Substitutions in a minibinder against a Mumia SIS domain protein

Target, an SIS domain-containing protein from Mumia sp. ZJ1417: MRNAADHSLDVLATEAAAIATATRVHVYAVSGSGVMARELELRLSRIGVACWTYADVHDGLVAAAQLSAPDVAIAISYSGETDETLDMLAIARDHGAGTVAITAGPRSRLAKLADHVLVTVAEETTFQDGPLASRHSELAVVEMLYLAVGQRAVRPRRPERRTRTTRTHPR

Starting binder, 83 residues: SAKEEIDEAKSKAQELMARINEKPLSPEERRRIDAEVAEFLSKFSELVAKYLPLVPGDDEEVRRALASALEAVMELLEAVARQ

This is the structural model for those sequences.
């Protein structure tokens, strides 16, 4: 039986390909998860991906309704039970966007809603521990995703070309 | 080789995990280990991105090595969480 790590590699490869060819990418997250959403947006924007974050549910719902294939919507929620984030991703999915969840809750409502899930490490909750493992895990997922997208965006797609052509995205 | 590079990363994750699990950490040791973990994870992410294009293909050796290394990294992160 394949383990969780092997499944995560498959999802990462699939989603990097989808993001590299997406017309638009949205990232939905509220509260503390908003920091990580902003990190992902900044990194994807650096490599030419049209990416926006939405932390306000009203703005996010309006924006999500504009999506269609081959757009991608990414939701970041530690528990996977954040109503605002679920609402935004659900609208994006209903309009045909590919959906990805980044969450420490593999059995959460968010994980069940999204087409694909990247699971982060759950943090043990004690007064002394703080959120270190969750932050490391989320950063690692964001960085792996960003770098994987960048690898695809800069690779030559096809060797056969007559004149200079754009090579910004795989076809 | 790709497998050698990936196996080295797996070994590094295991070394970090062993240090974390050896004894309770002082605040200074925790800060030092957090920095080492962050630096390692950044390099590991580059390694994953570099070899991820081989995962959908027929290179089962690289796929197994990547999955094994990622499993060790997840275990490292769990060890960090227990501190």

The site on the target comprised a helix near the N-terminus (A5 to A13), a later helix (H136 to Q151) and nearby loops, including V121 to T126 and R152. The binder faced it with helices 2 and 3. All structures and binding outcomes described here were model outputs, and none was measured. Each step made substitutions in the working design, the best one so far, and was compared with it.

Step 1 made S42D+A81R. Binder S42, on helix 2, had hydrogen-bonded to target E143, while A81, on helix 3, had grazed the target's A122 to E124 loop and A133. Computed binding went down sharply. D42 placed a negative charge beside E143, R81 made only glancing loop contacts, and binder D34 and V37 lost their packing on target L132 and H136. Repulsion at E143 was a likely contributor.

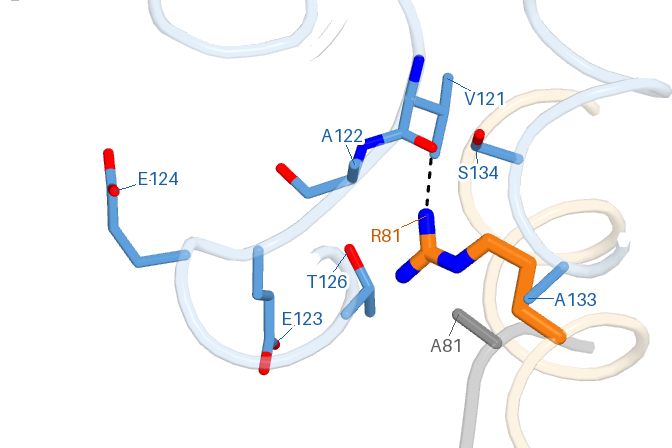
Binder A81R near target V121 to E124, T126 and A133, with the old side chain in gray, the new one in orange and target residues in blue. Only one of the repeated predictions is pictured each time, with dashes for its possible hydrogen bonds; only those that persist from model to model count as bonds in the text.

Step 2 tested A38S+E75R. On helix 2, binder A38 had lightly touched target H136; on helix 3, E75 had no steady contact. The pair was predicted to be advantageous and entered the working design. S38 hydrogen-bonded to H136, R75 stayed clear of the target, and binder A81 now packed on target E123. A small hydroxyl paired with the histidine ring offered the likeliest explanation, although neither substitution was tested alone.

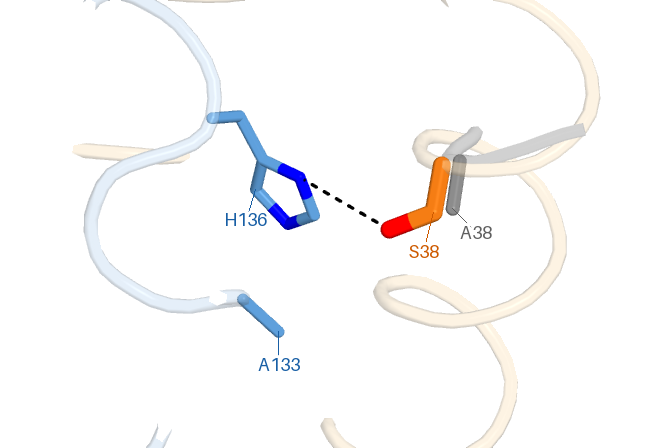
Binder A38S beside target A133 and H136.

In step 3, D34H+E78Y replaced a helix 2 aspartate that by then hydrogen-bonded to target H136 and a helix 3 glutamate that packed on target V121. The variant was a much poorer predicted binder. The model could not place it reliably, so its contacts were unknown. Either ring may have fitted badly where an acidic side chain had been.

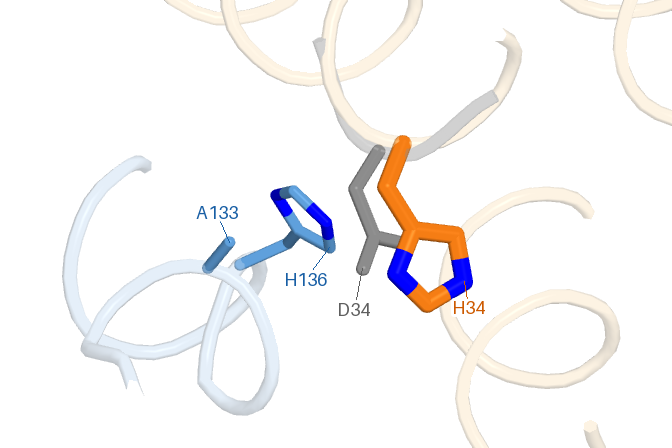
Binder D34H, overlaid on the earlier pose, near target A133 and H136.

Step 4 combined D34S+S45V, changing binder D34, the partner of target H136, and S45, which packed from helix 2 on target E143 and M144. The combination was computed to be unfavorable. S34 had no lasting contact, and binder S42 lost its hydrogen bond to E143. V45 added packing on target A140, and the backbone of binder A49 bonded to target Q151, but these gains did not compensate. The branched valine may have shifted helix 2.

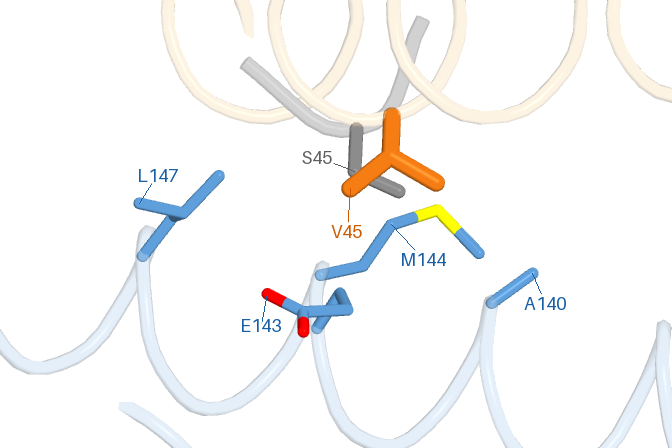
Binder S45V with target A140, E143, M144 and L147.

Step 5 introduced V48L+E71A. Binder V48, on helix 2, had rested on target M144, and E71, on helix 3, had brushed target A5. Computed binding went down. The binder adopted a different pose, in which neither new residue held a contact. Leucine may have been too long for the space against M144, though the changed pose obscured the cause.

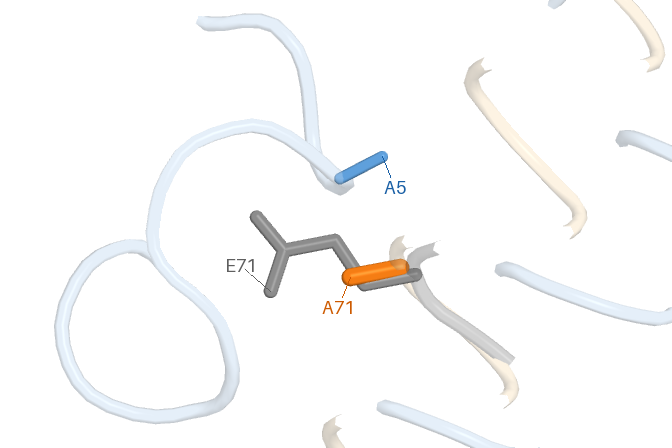
Binder E71A near target A5, with the old binder overlaid on the new pose.

Step 6 made S45K+R75K, at the binder serine lying against target E143 and M144 and at an arginine with no regular target contact. This was predicted to be severely damaging, and no dependable complex emerged. Lysine might have paired with E143, but its length probably suited the close approach at position 45 poorly.

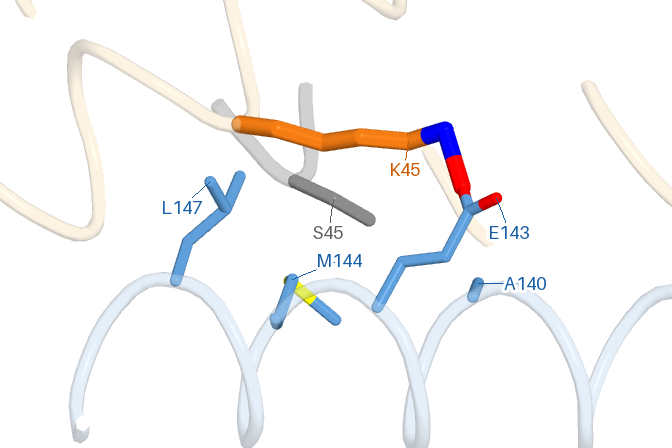
Binder S45K with target A140, E143, M144 and L147.

Step 7 tested L52S+A81H. Binder L52, on helix 2, had packed on target L9, L12 and A13, and A81 on target E123. Computed binding fell steeply, leaving the binder's placement uncertain. Serine probably could not cover the nonpolar patch as leucine had, and a larger residue at position 81 may have added to the loss.

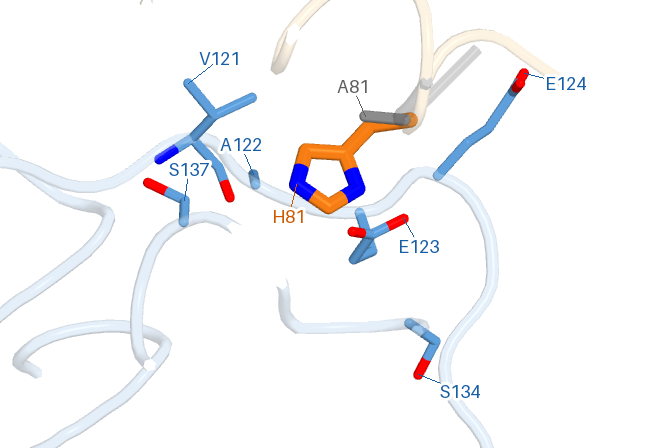
Binder A81H, overlaid on the earlier pose, near target V121 to E124, S134 and S137.

In step 8, A49N+E78D altered a helix 2 alanine packed on target L147 and the glutamate packed on target V121. The result was computed to be strongly unfavorable, with no trustworthy pose. Asparagine plausibly brought unwanted bulk and polarity against the leucine, while aspartate had less reach toward V121.

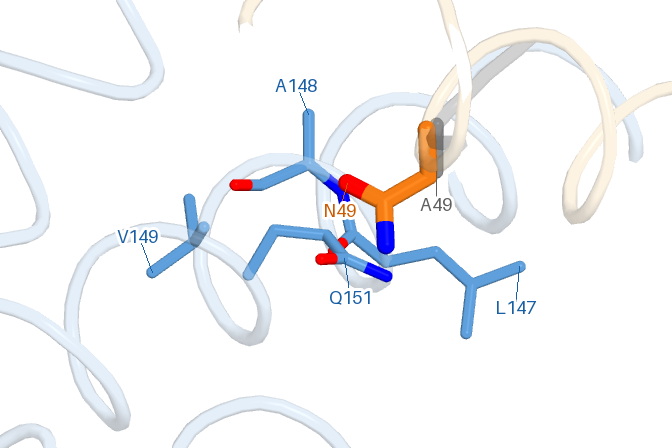
Binder A49N, overlaid on the earlier pose, near target L147, A148, V149 and Q151.

Step 9 changed two helix 3 leucines with L70M+L77V. Binder L70 had contacted target A5 and L9, and L77 had contacted target V121, H136 and S137. Although both replacements were hydrophobic, the variant was a far poorer predicted binder. M70 kept A5 but traded L9 for M144, and V77 retained the same partners. The contacts did not explain so large a loss, though a looser fit was possible.

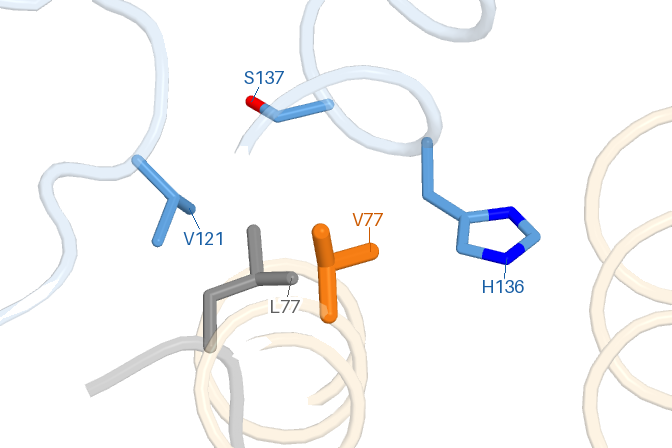
Binder L77V against target V121, H136 and S137.

Step 10 made L77E+E78N, at neighboring binder residues that both packed on target V121, with L77 also meeting H136 and S137. Computed binding went down by a wide margin. E77 kept only S137, while N78 still reached V121. Binder M74 moved from target A5 to V121, and A81 lost target E123. A carboxylate was probably a poor replacement for leucine's nonpolar surface.

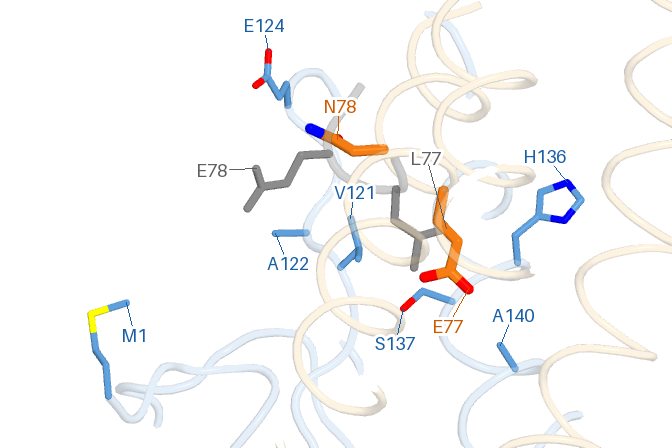
Binder L77E+E78N with target V121, A122, E124, H136, S137 and A140.

Step 11 introduced S42E+R63Q. Binder S42 had hydrogen-bonded to target E143, and R63, on helix 3, had formed salt bridges with target D6 and D10. The substitutions were predicted to be highly damaging, and the binding mode was unresolved. Both plausibly worsened the charge match, one by putting an acid near E143 again and the other by removing the positive partner of the aspartates.

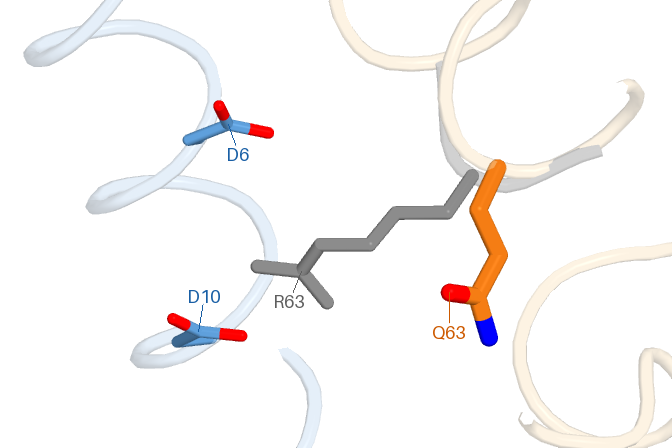
Binder R63Q, overlaid on the earlier pose, near target D6 and D10.

Step 12 tested E46M+A49H on helix 2, where binder E46 had skimmed target L147 and A49 had packed on it. This yielded a much poorer predicted binder that the model could not position with confidence. As with asparagine, histidine may have overfilled the space at position 49; the part played by M46 was unknown.

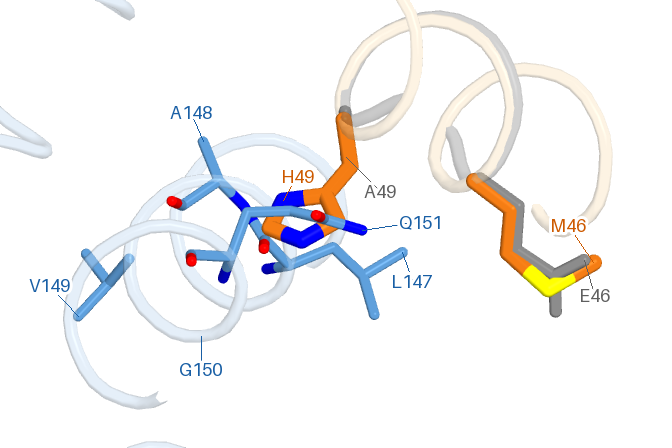
Binder E46M+A49H, overlaid on the earlier pose, near target L147 to Q151.

In step 13, S42Q+S45A replaced the binder serine bonded to target E143 and the one packed on E143 and M144. Computed binding went up, and both substitutions were carried forward. Q42 gave up the hydrogen bond and only grazed E143 and L147, while A45 preserved the packing. Unlike aspartate or glutamate, glutamine brought no negative charge to E143. Alanine, smaller than valine or lysine and less polar than serine, probably sat more comfortably against M144. Their contributions were not separated.

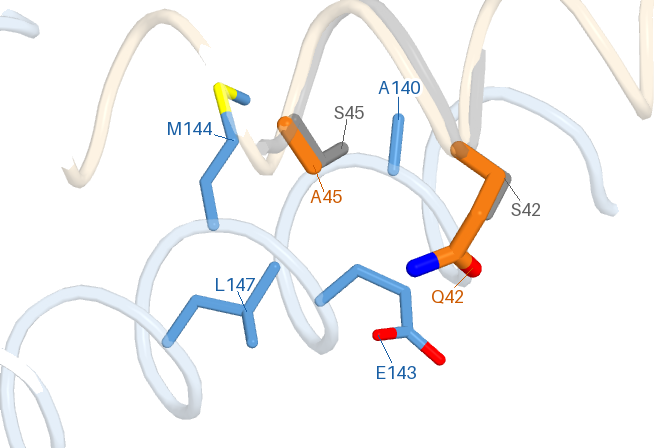
Binder S42Q+S45A with target A140, E143, M144 and L147.

Step 14 made L52D+L77N, exchanging the binder leucine on target L9, L12 and A13 and the one on target V121, H136 and S137. The change was computed to be very unfavorable and gave no credible pose. In line with earlier variants at both positions, the loss suggested that these surfaces needed sizeable hydrophobic partners.

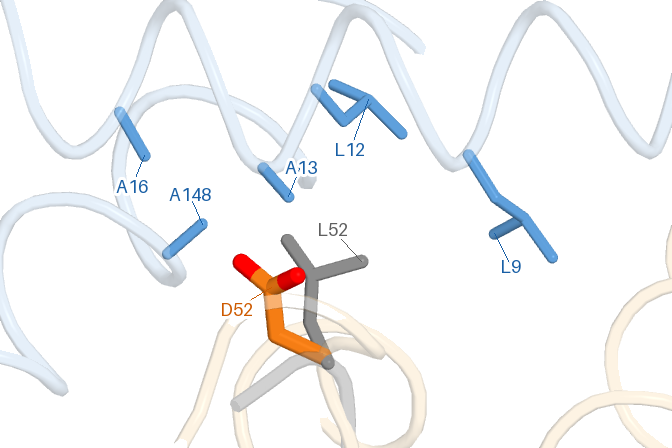
Binder L52D, overlaid on the earlier pose, near target L9, L12, A13, A16 and A148.

Step 15 paired D34S+E78D. Binder D34 now only brushed target H136, and E78 still packed on target V121. The variant was a poorer predicted binder. S34 formed a hydrogen bond to H136, but D78 scarcely reached V121, and the weaker packing may have outweighed the new bond. Because E78D here came with a smaller loss and a defined pose, A49N became the likelier main cause in step 8.

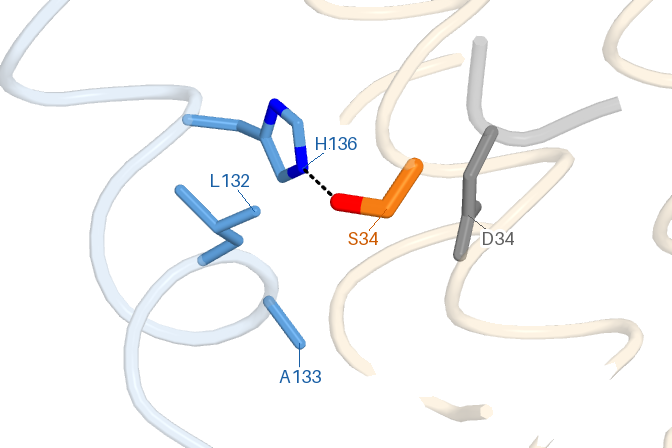
Binder D34S with target L132, A133 and H136.

Step 16 tested F44L+A49E on helix 2. Binder F44 had made slight contact with target M144, and A49 had packed on target L147. Computed binding dropped heavily, and the modelled arrangement was unreliable. Glutamate, like asparagine and histidine, was probably too large or too polar at position 49, though losing the phenylalanine could also have disturbed the binder's own packing.

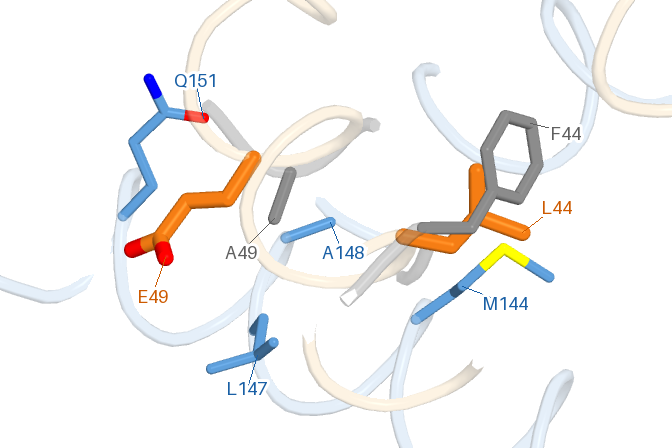
Binder F44L+A49E near target M144, L147, A148 and Q151.

Step 17 introduced A9S+P56E. Binder A9, on helix 1, had no steady target contact, and P56, on helix 2, had just touched target A13. The pair was computed to be favorable and was retained. E56 packed on A13 and formed a salt bridge with target R152, while binder R82 gained packing on target E124. S9 remained away from the target, so the new charge pair was the more plausible cause, though it was not isolated.

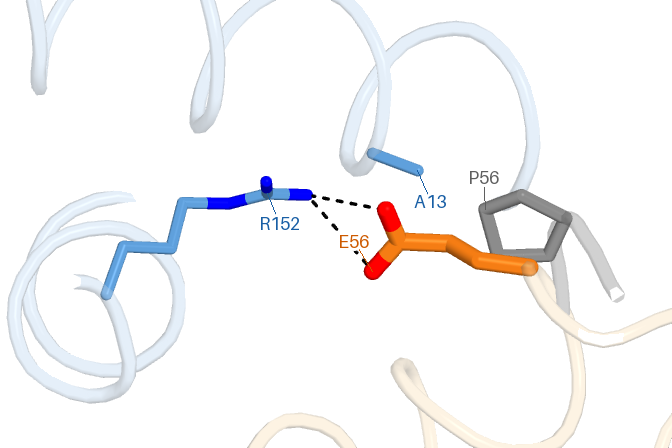
Binder P56E with target A13 and R152.

The best design overall carried A9S+A38S+S42Q+S45A+P56E+E75R. It was a far better predicted binder than the starting design, and its interface was modelled with confidence.

Final binder: SAKEEIDESKSKAQELMARINEKPLSPEERRRIDAEVSEFLQKFAELVAKYLPLVEGDDEEVRRALASALEAVMRLLEAVARQ

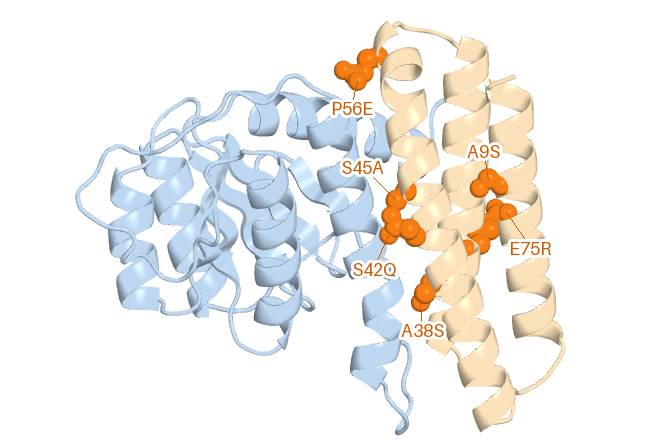
The final complex, with the target in pale blue, the binder in pale orange and the side chains that differ from the start as orange spheres.

Since all substitutions were made in pairs, the preferences at single positions remained inferences. The predictions favored a hydrophobic core of contacts: binder L52 on target L9, L12 and A13, L70 on A5 and L9, V48 on M144, and L77 on V121, H136 and S137. Where helix 2 lay close to target E143, M144 and L147, they favored alanine at binder positions 45 and 49.

Around that core, they favored matched polar groups: binder S38 for target H136, R63 for D6 and D10, E56 for R152, an uncharged residue at position 42 beside E143, and E78, long enough to pack on V121. The changes to avoid, according to the predictions, were an acid at binder position 42, larger side chains at 45, 49 or 81, polar or shorter replacements for the leucines at 52 and 77, and loss of the positive charge at 63.